# Mutating a minibinder against 2-keto-4-pentenoate hydratase

The target is a bacterial 2-keto-4-pentenoate hydratase/2-oxohepta-3-ene-1,7-dioic acid hydratase.

Target sequence: MRLANLDGRAALIFGDRALDVFEAGGFGPDPMDVLADWPAFSAWARSVTPAGSPYDPALVGPPVPRPRQVFAVALNYPPHAAEAGYEPPADPLVFTKFPTCIAGPDETVELPGDRVDWEAELVAVIGRGGHRIRSEQALSHVAGYTVGQDLSERRVQALGKPPQFSLAKSFPGFGPTGPHLVSELAADAEISCLLGDEVVQKASIADMIFGVPELVARLSAVCPLLPGDLIFTGTPAGVGNRRTPPRYLTADDVLTTRIDGLGELRTRFR

Starting binder sequence: DKRRDILEYQIGYLEGALASFEAQDRALNRGDPDAIDYAREFSQSEEEARNYFPNAIEMVRRFLAEKRAELAQ

Predicted structure:
């Protein structure tokens, strides 16, 4: 199943066609209303045969436009921990991107400073909420996956000791997501980020220290997960801040973020 | 082969990072202010800054060896 936000309305995607889920099944039309009723929606969606009309991909917004909670996991790829000079953590290090930063798959983002860089991430989306979810049950709570970019302003991050992780990642537009919410994900899907034509990140999502079931279990042990919650699951090696010399985004840059089977984000800057 | 392509990219990236950290460690030991500023930016104390490049080198060497072994399978 592929679910999109087409100009504020939820739609099932079948190739180059979109089926409005309110018109077809009475769900939504707001993507957040579809997520709030995810068990019923997903049951209905499994009965849908390919249908719909051609659509303009430029109308695709973030698949979850207003999540109530956004979790972000640090140091979840061993090569990234190594480039940062850290041992891989024994427990997930968690912070947030404040939800007002969430943006769509084809955005122009205002650079708030001169030390902004990239973090390609797999994003898990909660469908059925829960508290203290066991890892064996975790995937039944996941609606699906999308591509994410965890843009970071590294000067703000370094304002103090300890660092300001959540604020640094929460400027308007710093959470590009999309293009679709996708229920299928290959266990070894490639995640990559390109700066123009240059590959700056490339890994398998199988490299994650904590997989999605473990993250759901550990996060829900602390706080209830809600329909539409986002989990940014970590980034592979190759962030701009840790390169030699450091590389930061400028207004001329185009950033492409990809995950096999999920599509791509294209982020521009001003 | 996608697996091989990913491993080869990761190995190349880590080899570059290792060479860079080794050069920066030599520069820091000579008192180069840019290398000192780099180490301080990513450290919580002067003690941590003095050990930044040696620790990063050790970590990168370990994961580079792991990725090379993985490729050889």
């Amino acid at each position: 199943m592929r679910l999109a936000n087409l100009d504020g309305r939820a739609a099932l995607i079948f190739g180059d066609r979109a089926l409005d889920v309110f018109e077809a099944g009475g769900f939504g039309p707001d993507p957040m209303d579809v997520l709030a009723d995810w068990p019923a929606f997903s049951a209905w969606a499994r009965s849908v045969t390919p249908a719909g009309s051609p659509y303009d991909p430029a109308l695709v917004g973030p698949p979850v436009p207003r999540p109530r909670q956004v979790f972000a996991v640090a140091l979840n790829y061993p090569p990234h921990a190594a480039e940062a000079g850290y041992e891989p953590p024994a427990d997930p290090l968690v912070f947030t991107k404040f939800p007002t930063c969430i943006a769509g798959p084809d955005e122009t983002v205002e650079l708030p400073g001169d030390r902004v860089d990239w973090e390609a991430e797999l994003v898990a989306v909660i469908g059925r909420g829960g508290h203290r979810i066991r890892s064996e049950q975790a995937l039944s709570h996941v609606a699906g996956y999308t591509v994410g970019q965890d843009l970071s302003e590294r000067r703000v991050q370094a304002l103090g000791k300890p660092p300001q992780f959540s604020l640094a990642k929460s400027f308007p537009g710093f959470g590009p997501t999309g293009p679709h919410l996708v229920s299928e994900l290959a266990a070894d899907a490639e995640i990559s980020c390109l700066l123009g034509d240059e590959v700056v990140q490339k890994a398998s999502i199988a490299d994650m220290i904590f997989g999605v079931p473990e993250l759901v279990a550990r996060l829900s042990a602390v706080c209830p997960l809600l329909p539409g919650d986002l989990i940014f699951t970590g980034t592979p090696a190759g962030v701009g801040n840790r390169r030699t010399p450091p590389r930061y985004l400028t207004a001329d840059d185009v950033l492409t973020t990809r995950i096999d089977g999920l599509g791509e984000l294209r982020t521009r800057f001003r | 082969d996608k697996r091989r392509d990913i491993l080869e990219y990761q190995i190349g990236y880590l080899e570059g990072a290792l060479a860079s950290f080794e050069a920066q460690d030599r520069a820091l030991n000579r008192g180069d202010p840019d290398a000192i500023d780099y180490a301080r930016e990513f450290s919580q104390s002067e003690e941590e800054a003095r050990n930044y490049f040696p620790n990063a080198i050790e970590m990168v060497r370990r994961f580079l060896a792991e990725k090379r072994a993985e490729l050889a399978q």

Every structure and outcome here comes from computational prediction, not from an assay.

## Trial 1: Q24D

Predicted binding under Q24D is impaired relative to the parent, meaning the best design so far, here the starting one. Q24, in the binder's helix 1, only grazes target T244, and the aspartate makes no stable contact at all. So light a contact hardly explains the loss, though a shorter, charged side chain may suit this edge of the interface less well. Q24 stays.

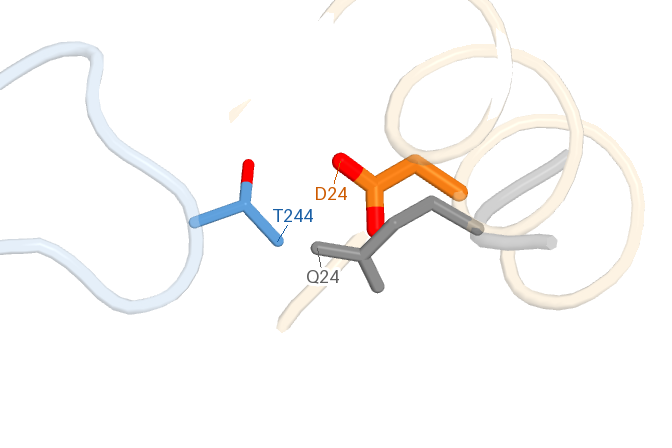
Q24D beside target T244, with the old side chain in gray, the new one in orange and the target in blue. Throughout, dashed lines are the polar contacts of just the one model drawn; the text counts only contacts that most of the models share.

## Trial 2: I6M

Between I6M and the parent, the advantage in modelled binding goes to the parent. I6, in helix 1, lies against target strand residues E190, K202 and A203. Methionine reaches the same three, but nearby binder Y9 loses its hydrogen bond to the backbone of target V199. The rigid, branched isoleucine probably seats this end of the helix better than a long, flexible chain does, and it is retained.

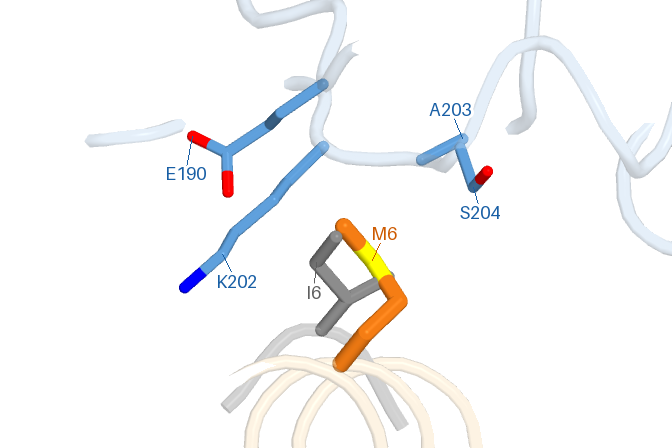
I6M with target E190, K202, A203 and S204.

## Trial 3: K2Y+D5E+Y52Q

With K2Y+D5E+Y52Q applied, binding is predicted to be greatly reduced. In the parent's helix 1, K2 forms a salt bridge with target D260 and D5 brushes target K202, while Y52 in helix 3 hydrogen-bonds to target R242. The variant cannot be placed reliably on the target, so there are no new contacts to read. Disturbing two polar links at once is a plausible cause, but no single mutation can be blamed. None is kept.

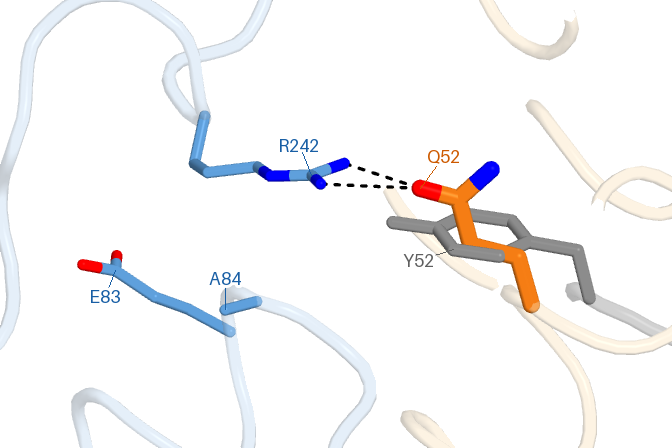
Y52Q with target E83, A84 and R242.

## Trial 4: I6K

For I6K, the computed result is a large loss of binding relative to the parent. Isoleucine gave helix 1 a nonpolar surface against target E190, K202 and A203, whereas the lysine variant has no trustworthy bound arrangement. Lysine might in principle pair with target E190, but it would also bring a positive charge close to target K202. Taken with I6M, this suggests that the site prefers a compact hydrophobic side chain. The parent stands.

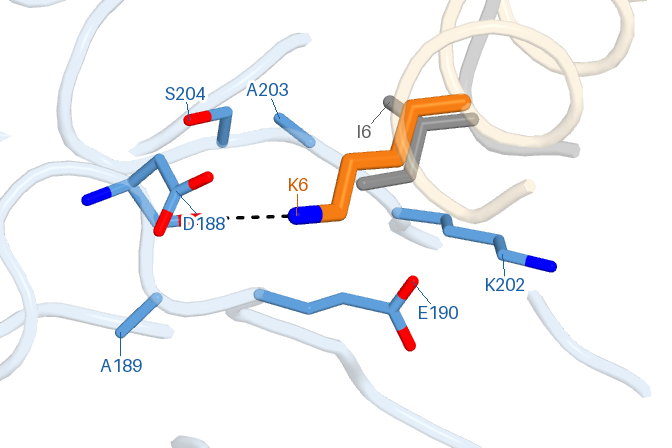
I6K among target residues including E190, K202, A203 and S204.

## Trial 5: D5Y+Y13H+F63Y

Modelled binding under D5Y+Y13H+F63Y is severely impaired. Binder D5 is peripheral, but Y13 in helix 1 hydrogen-bonds to target E83 and rests on target A237 and G238, and F63 in helix 3 covers target P78, A82 and P88. No dependable complex emerges for the variant. Histidine may be too short to do both of the tyrosine's jobs, although the trial cannot separate this from the other two mutations. All three are dropped.

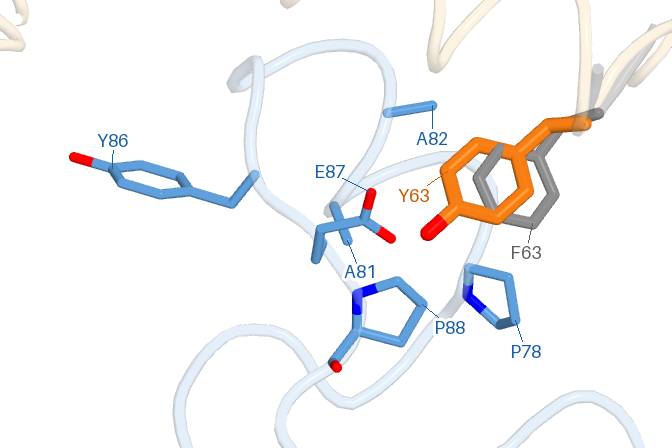
F63Y with target P78, A82, P88 and their neighbors.

## Trial 6: Q10G

Q10G against the parent is a tie in predicted binding. Glycine gives up the hydrogen bond from Q10, in helix 1, to target D207, while binder Y52 picks up a contact with target G85. Either the new contact compensates or the bond is worth little, as is common when water can replace a polar partner. The parent keeps Q10.

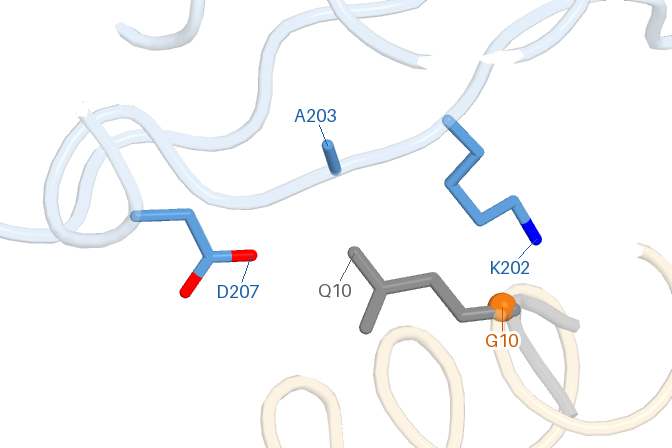
Q10G with target K202, A203 and D207.

## Trial 7: S45N

With S45N applied, binding is expected to be maintained. S45 sits in the binder loop between helices 2 and 3 and just reaches target K161, while asparagine finds no lasting partner. Exchanging one small polar residue for another appears to matter little this far out, and the mutation is not carried forward.

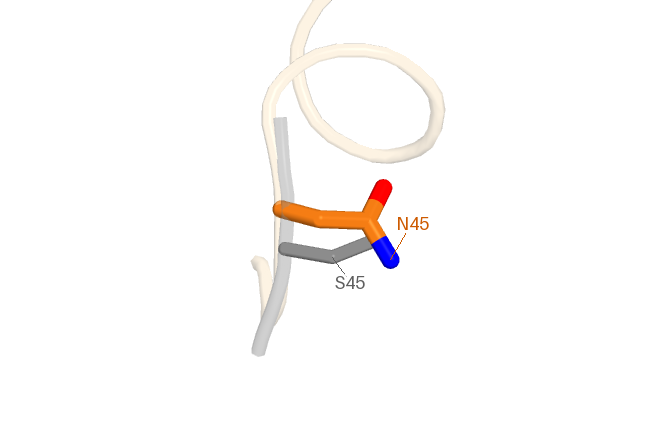
S45N, with no target residue near enough to be drawn.

## Trial 8: Y38W+A56Y+F63Y

For Y38W+A56Y+F63Y, the prediction is a large loss of binding relative to the parent. Y38 in helix 2 only skims target R242, R243 and T244, and tryptophan settles on T244. In helix 3, A56 scarcely meets target G85, whereas tyrosine lies against target A84 and G85 and hydrogen-bonds to their backbones and to target R242. Binder Y63 keeps the phenylalanine's contacts with target P78, A82 and P88.

These richer contacts do not explain the result. Three enlarged side chains may introduce strain or bury polar groups poorly, but their effects cannot be separated. The parent is unchanged.

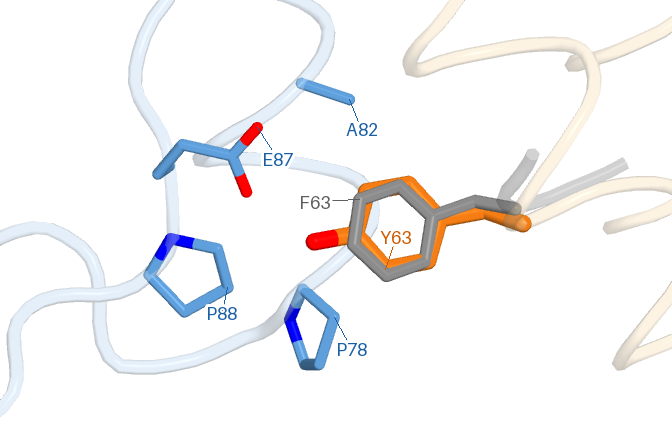
F63Y with target P78, A82, E87 and P88.

## Trial 9: Y52E

Computed binding under Y52E is impaired. Y52 in helix 3 hydrogen-bonds to target R242, so one might expect a glutamate to form a salt bridge, but it makes no steady contact. Binder F42 also leaves target N241, and binder S43 loses its backbone hydrogen bond to target K161, although binder Y38 gains contact with target P246. Glutamate probably lacks the reach and bulk of tyrosine, and nearby target E83 may repel it. Y52 stays.

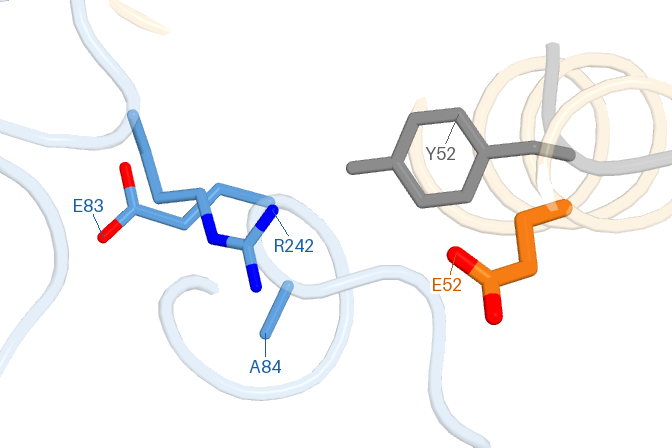
Y52E with target E83, A84 and R242.

## Trial 10: F42H

Between F42H and the parent, the advantage in predicted binding goes to the variant. F42, in helix 2, leans on target N241 and R242, two polar residues to which a phenyl ring offers no conventional hydrogen bond. Histidine keeps a flat ring against target R242 and hydrogen-bonds to it as well.

Binder Y38 also engages, bonding to the backbone of target R242 and packing against target T244 and P246. The smaller, more polar ring may let helix 2 fit this stretch more closely. F42H becomes part of the parent.

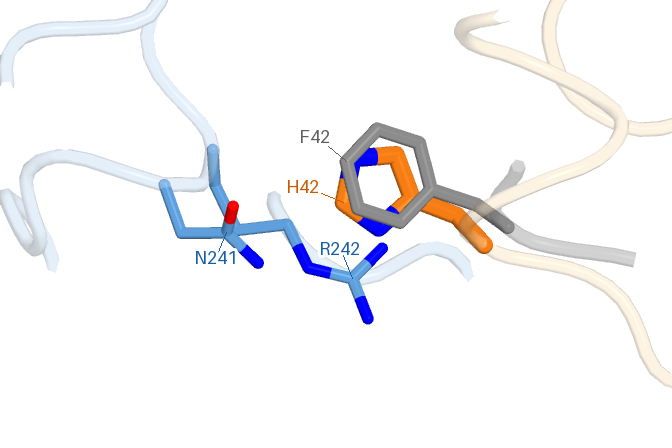
F42H with target N241 and R242.

## Trial 11: K2R+Y13P+L14G

With K2R+Y13P+L14G applied, modelled binding is sharply reduced. In the parent, K2 pairs with target D260, Y13 engages target E83, A237 and G238, and L14 lightly touches target P79. The variant has no reliable docking position. Arginine preserves the charge, but proline removes both the tyrosine ring and a backbone hydrogen-bond donor, and the adjacent glycine is also a poor helix former. Damage to helix 1 is the likely cause, though no mutation is isolated. The set is discarded.

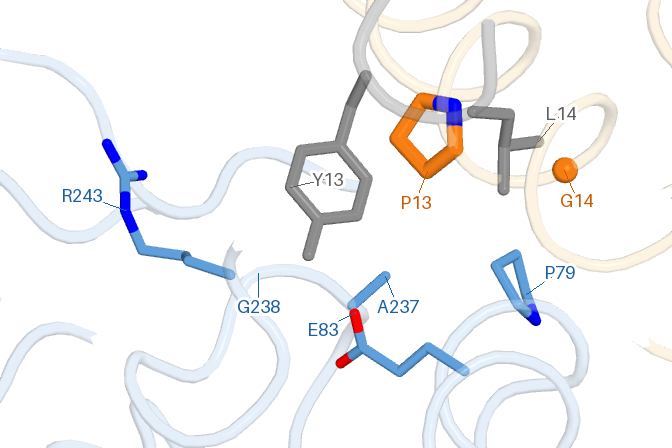
Y13P+L14G with target P79, E83, A237, G238 and R243.

## Trial 12: F63E

For F63E, the computed result is a gain in binding over the parent. F63 in helix 3 covers target P78, A82 and P88, while glutamate lies against P78, P79 and A82 and forms no salt bridge. Elsewhere, binder I6, L14 and M59 gain packing against target S204, P79 and G85 respectively, although binder K67 loses its salt bridge to target D207.

The benefit therefore seems to come from shape more than charge: removing the ring may let neighboring side chains settle onto the target. F63E is carried forward with F42H.

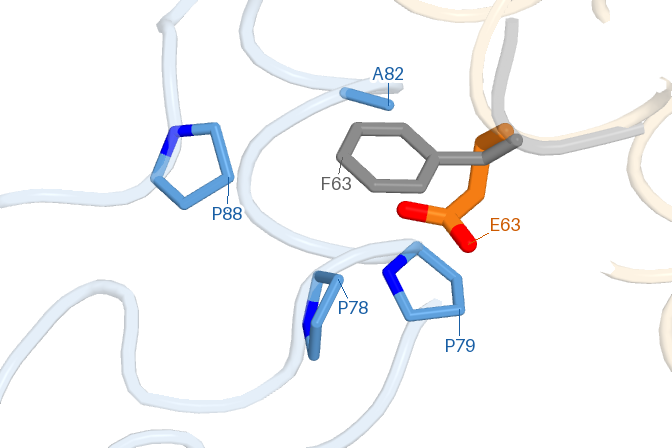
F63E with target P78, P79, A82 and P88.

## Trial 13: R62K

Predicted binding under R62K is roughly preserved. R62 in helix 3 forms a salt bridge with target E87, which lysine only just reaches, and binder L14 loses its packing against target P79. Neither contact seems decisive, perhaps because lysine still keeps a positive charge near the carboxylate. The parent retains R62.

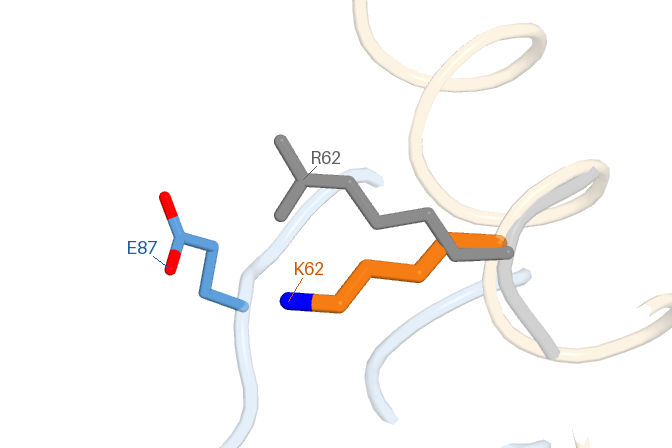
R62K with target E87.

## Trial 14: D5E+N55R+E63V

D5E+N55R+E63V against the parent gives the variant the advantage in modelled binding. Binder position 5 in helix 1 and position 55 in helix 3 remain marginal, brushing target K202 and G85 respectively both before and after. Valine at binder position 63 touches the same target P78, P79 and A82 as glutamate did.

Elsewhere, binder H42 gains packing against target P246, and binder Q44 gains a hydrogen bond to the backbone of target A158. Binder S20 trades its hydrogen bond to target T244 for packing, while binder I6 and F21 lose their contacts with target S204 and T244 respectively.

A small hydrophobic residue is a natural match for two prolines and an alanine, but valine cannot be given the credit alone. All three mutations enter the parent.

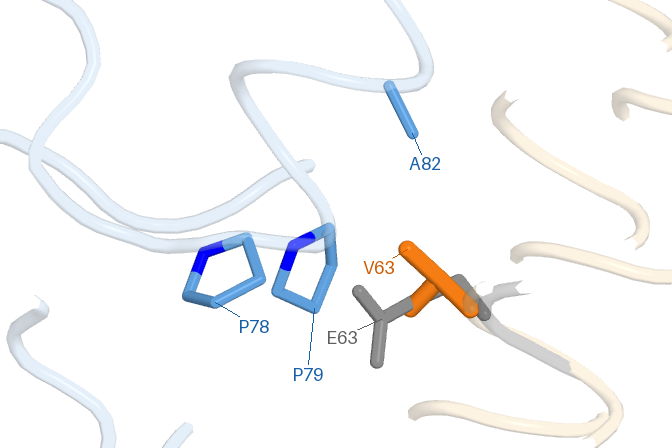
E63V with target P78, P79 and A82.

## Trial 15: Q44F+Y52F+V63E

With Q44F+Y52F+V63E applied, binding is predicted to be greatly reduced. In this parent, loop residue Q44 hydrogen-bonds to the backbone of target A158 and G160, and Y52 now bonds to the backbone of target E83 while resting on target A84. Phenylalanine side chains can make none of these bonds: binder F44 merely grazes target R242, and binder F52 lies against target A84 and R242. Binder E63 keeps target P78 and P79 but loses A82. The whole binder shifts, and its K67 loses the salt bridge to target D207 that the parent had regained.

Glutamate at position 63 was acceptable earlier, so the lost hydrogen bonds are the likelier cause, although the surrounding sequence has changed since then. None of the three is kept.

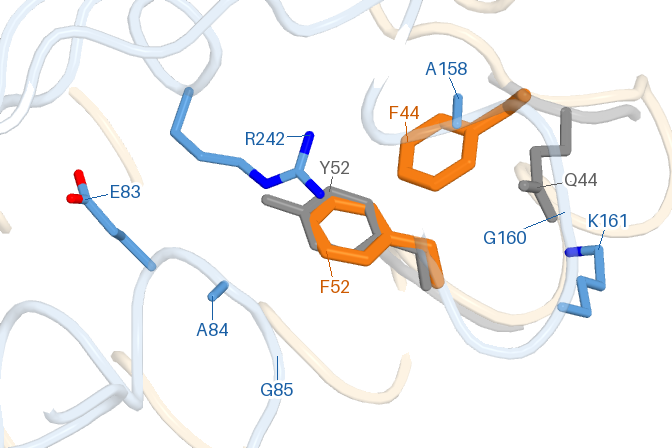
Q44F+Y52F with target residues including E83, A84, A158, G160 and R242.

## The final design: D5E+F42H+N55R+F63V

The best design is the one from trial 14. Its predicted binding is far better than that of the starting design, and its interface is modelled with confidence.

Final binder sequence: DKRREILEYQIGYLEGALASFEAQDRALNRGDPDAIDYAREHSQSEEEARNYFPRAIEMVRRVLAEKRAELAQ

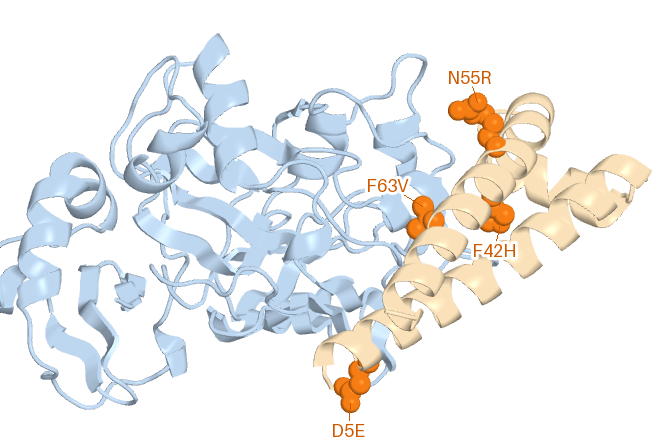
The whole final complex, with the target in pale blue, the binder in pale orange and the side chains of D5E+F42H+N55R+F63V as orange spheres.

## What this target wants from a binder

Along helix 1, the predictions favor a compact, branched hydrophobic residue at position 6 against target E190, K202 and A203, where isoleucine beats methionine and far outdoes lysine. The best design also keeps Y9 on the backbone of target V199 and V200, Y13 at target E83, and K2 paired with target D260, although none of these was varied alone.

In helix 2, they favor histidine over phenylalanine at position 42, which ends up beside binder Y38 on target P246. Side chains that can donate hydrogen bonds to the target backbone appear to suit binder positions 44 and 52, where glutamine and tyrosine serve. In helix 3, M59 and V60 cover target A82, and position 63 does better with something smaller than phenylalanine against target P78, P79 and A82. The best design has valine there.

The predictions argue against acidic residues at binder positions 24 and 52. From combined mutations only, they also disfavor helix breakers in helix 1, several enlarged aromatic side chains at once, and stripping the polar groups from positions 44 and 52. Binder positions 10, 45 and 62 tolerate the substitutions tried, so not every modelled polar contact needs to be preserved.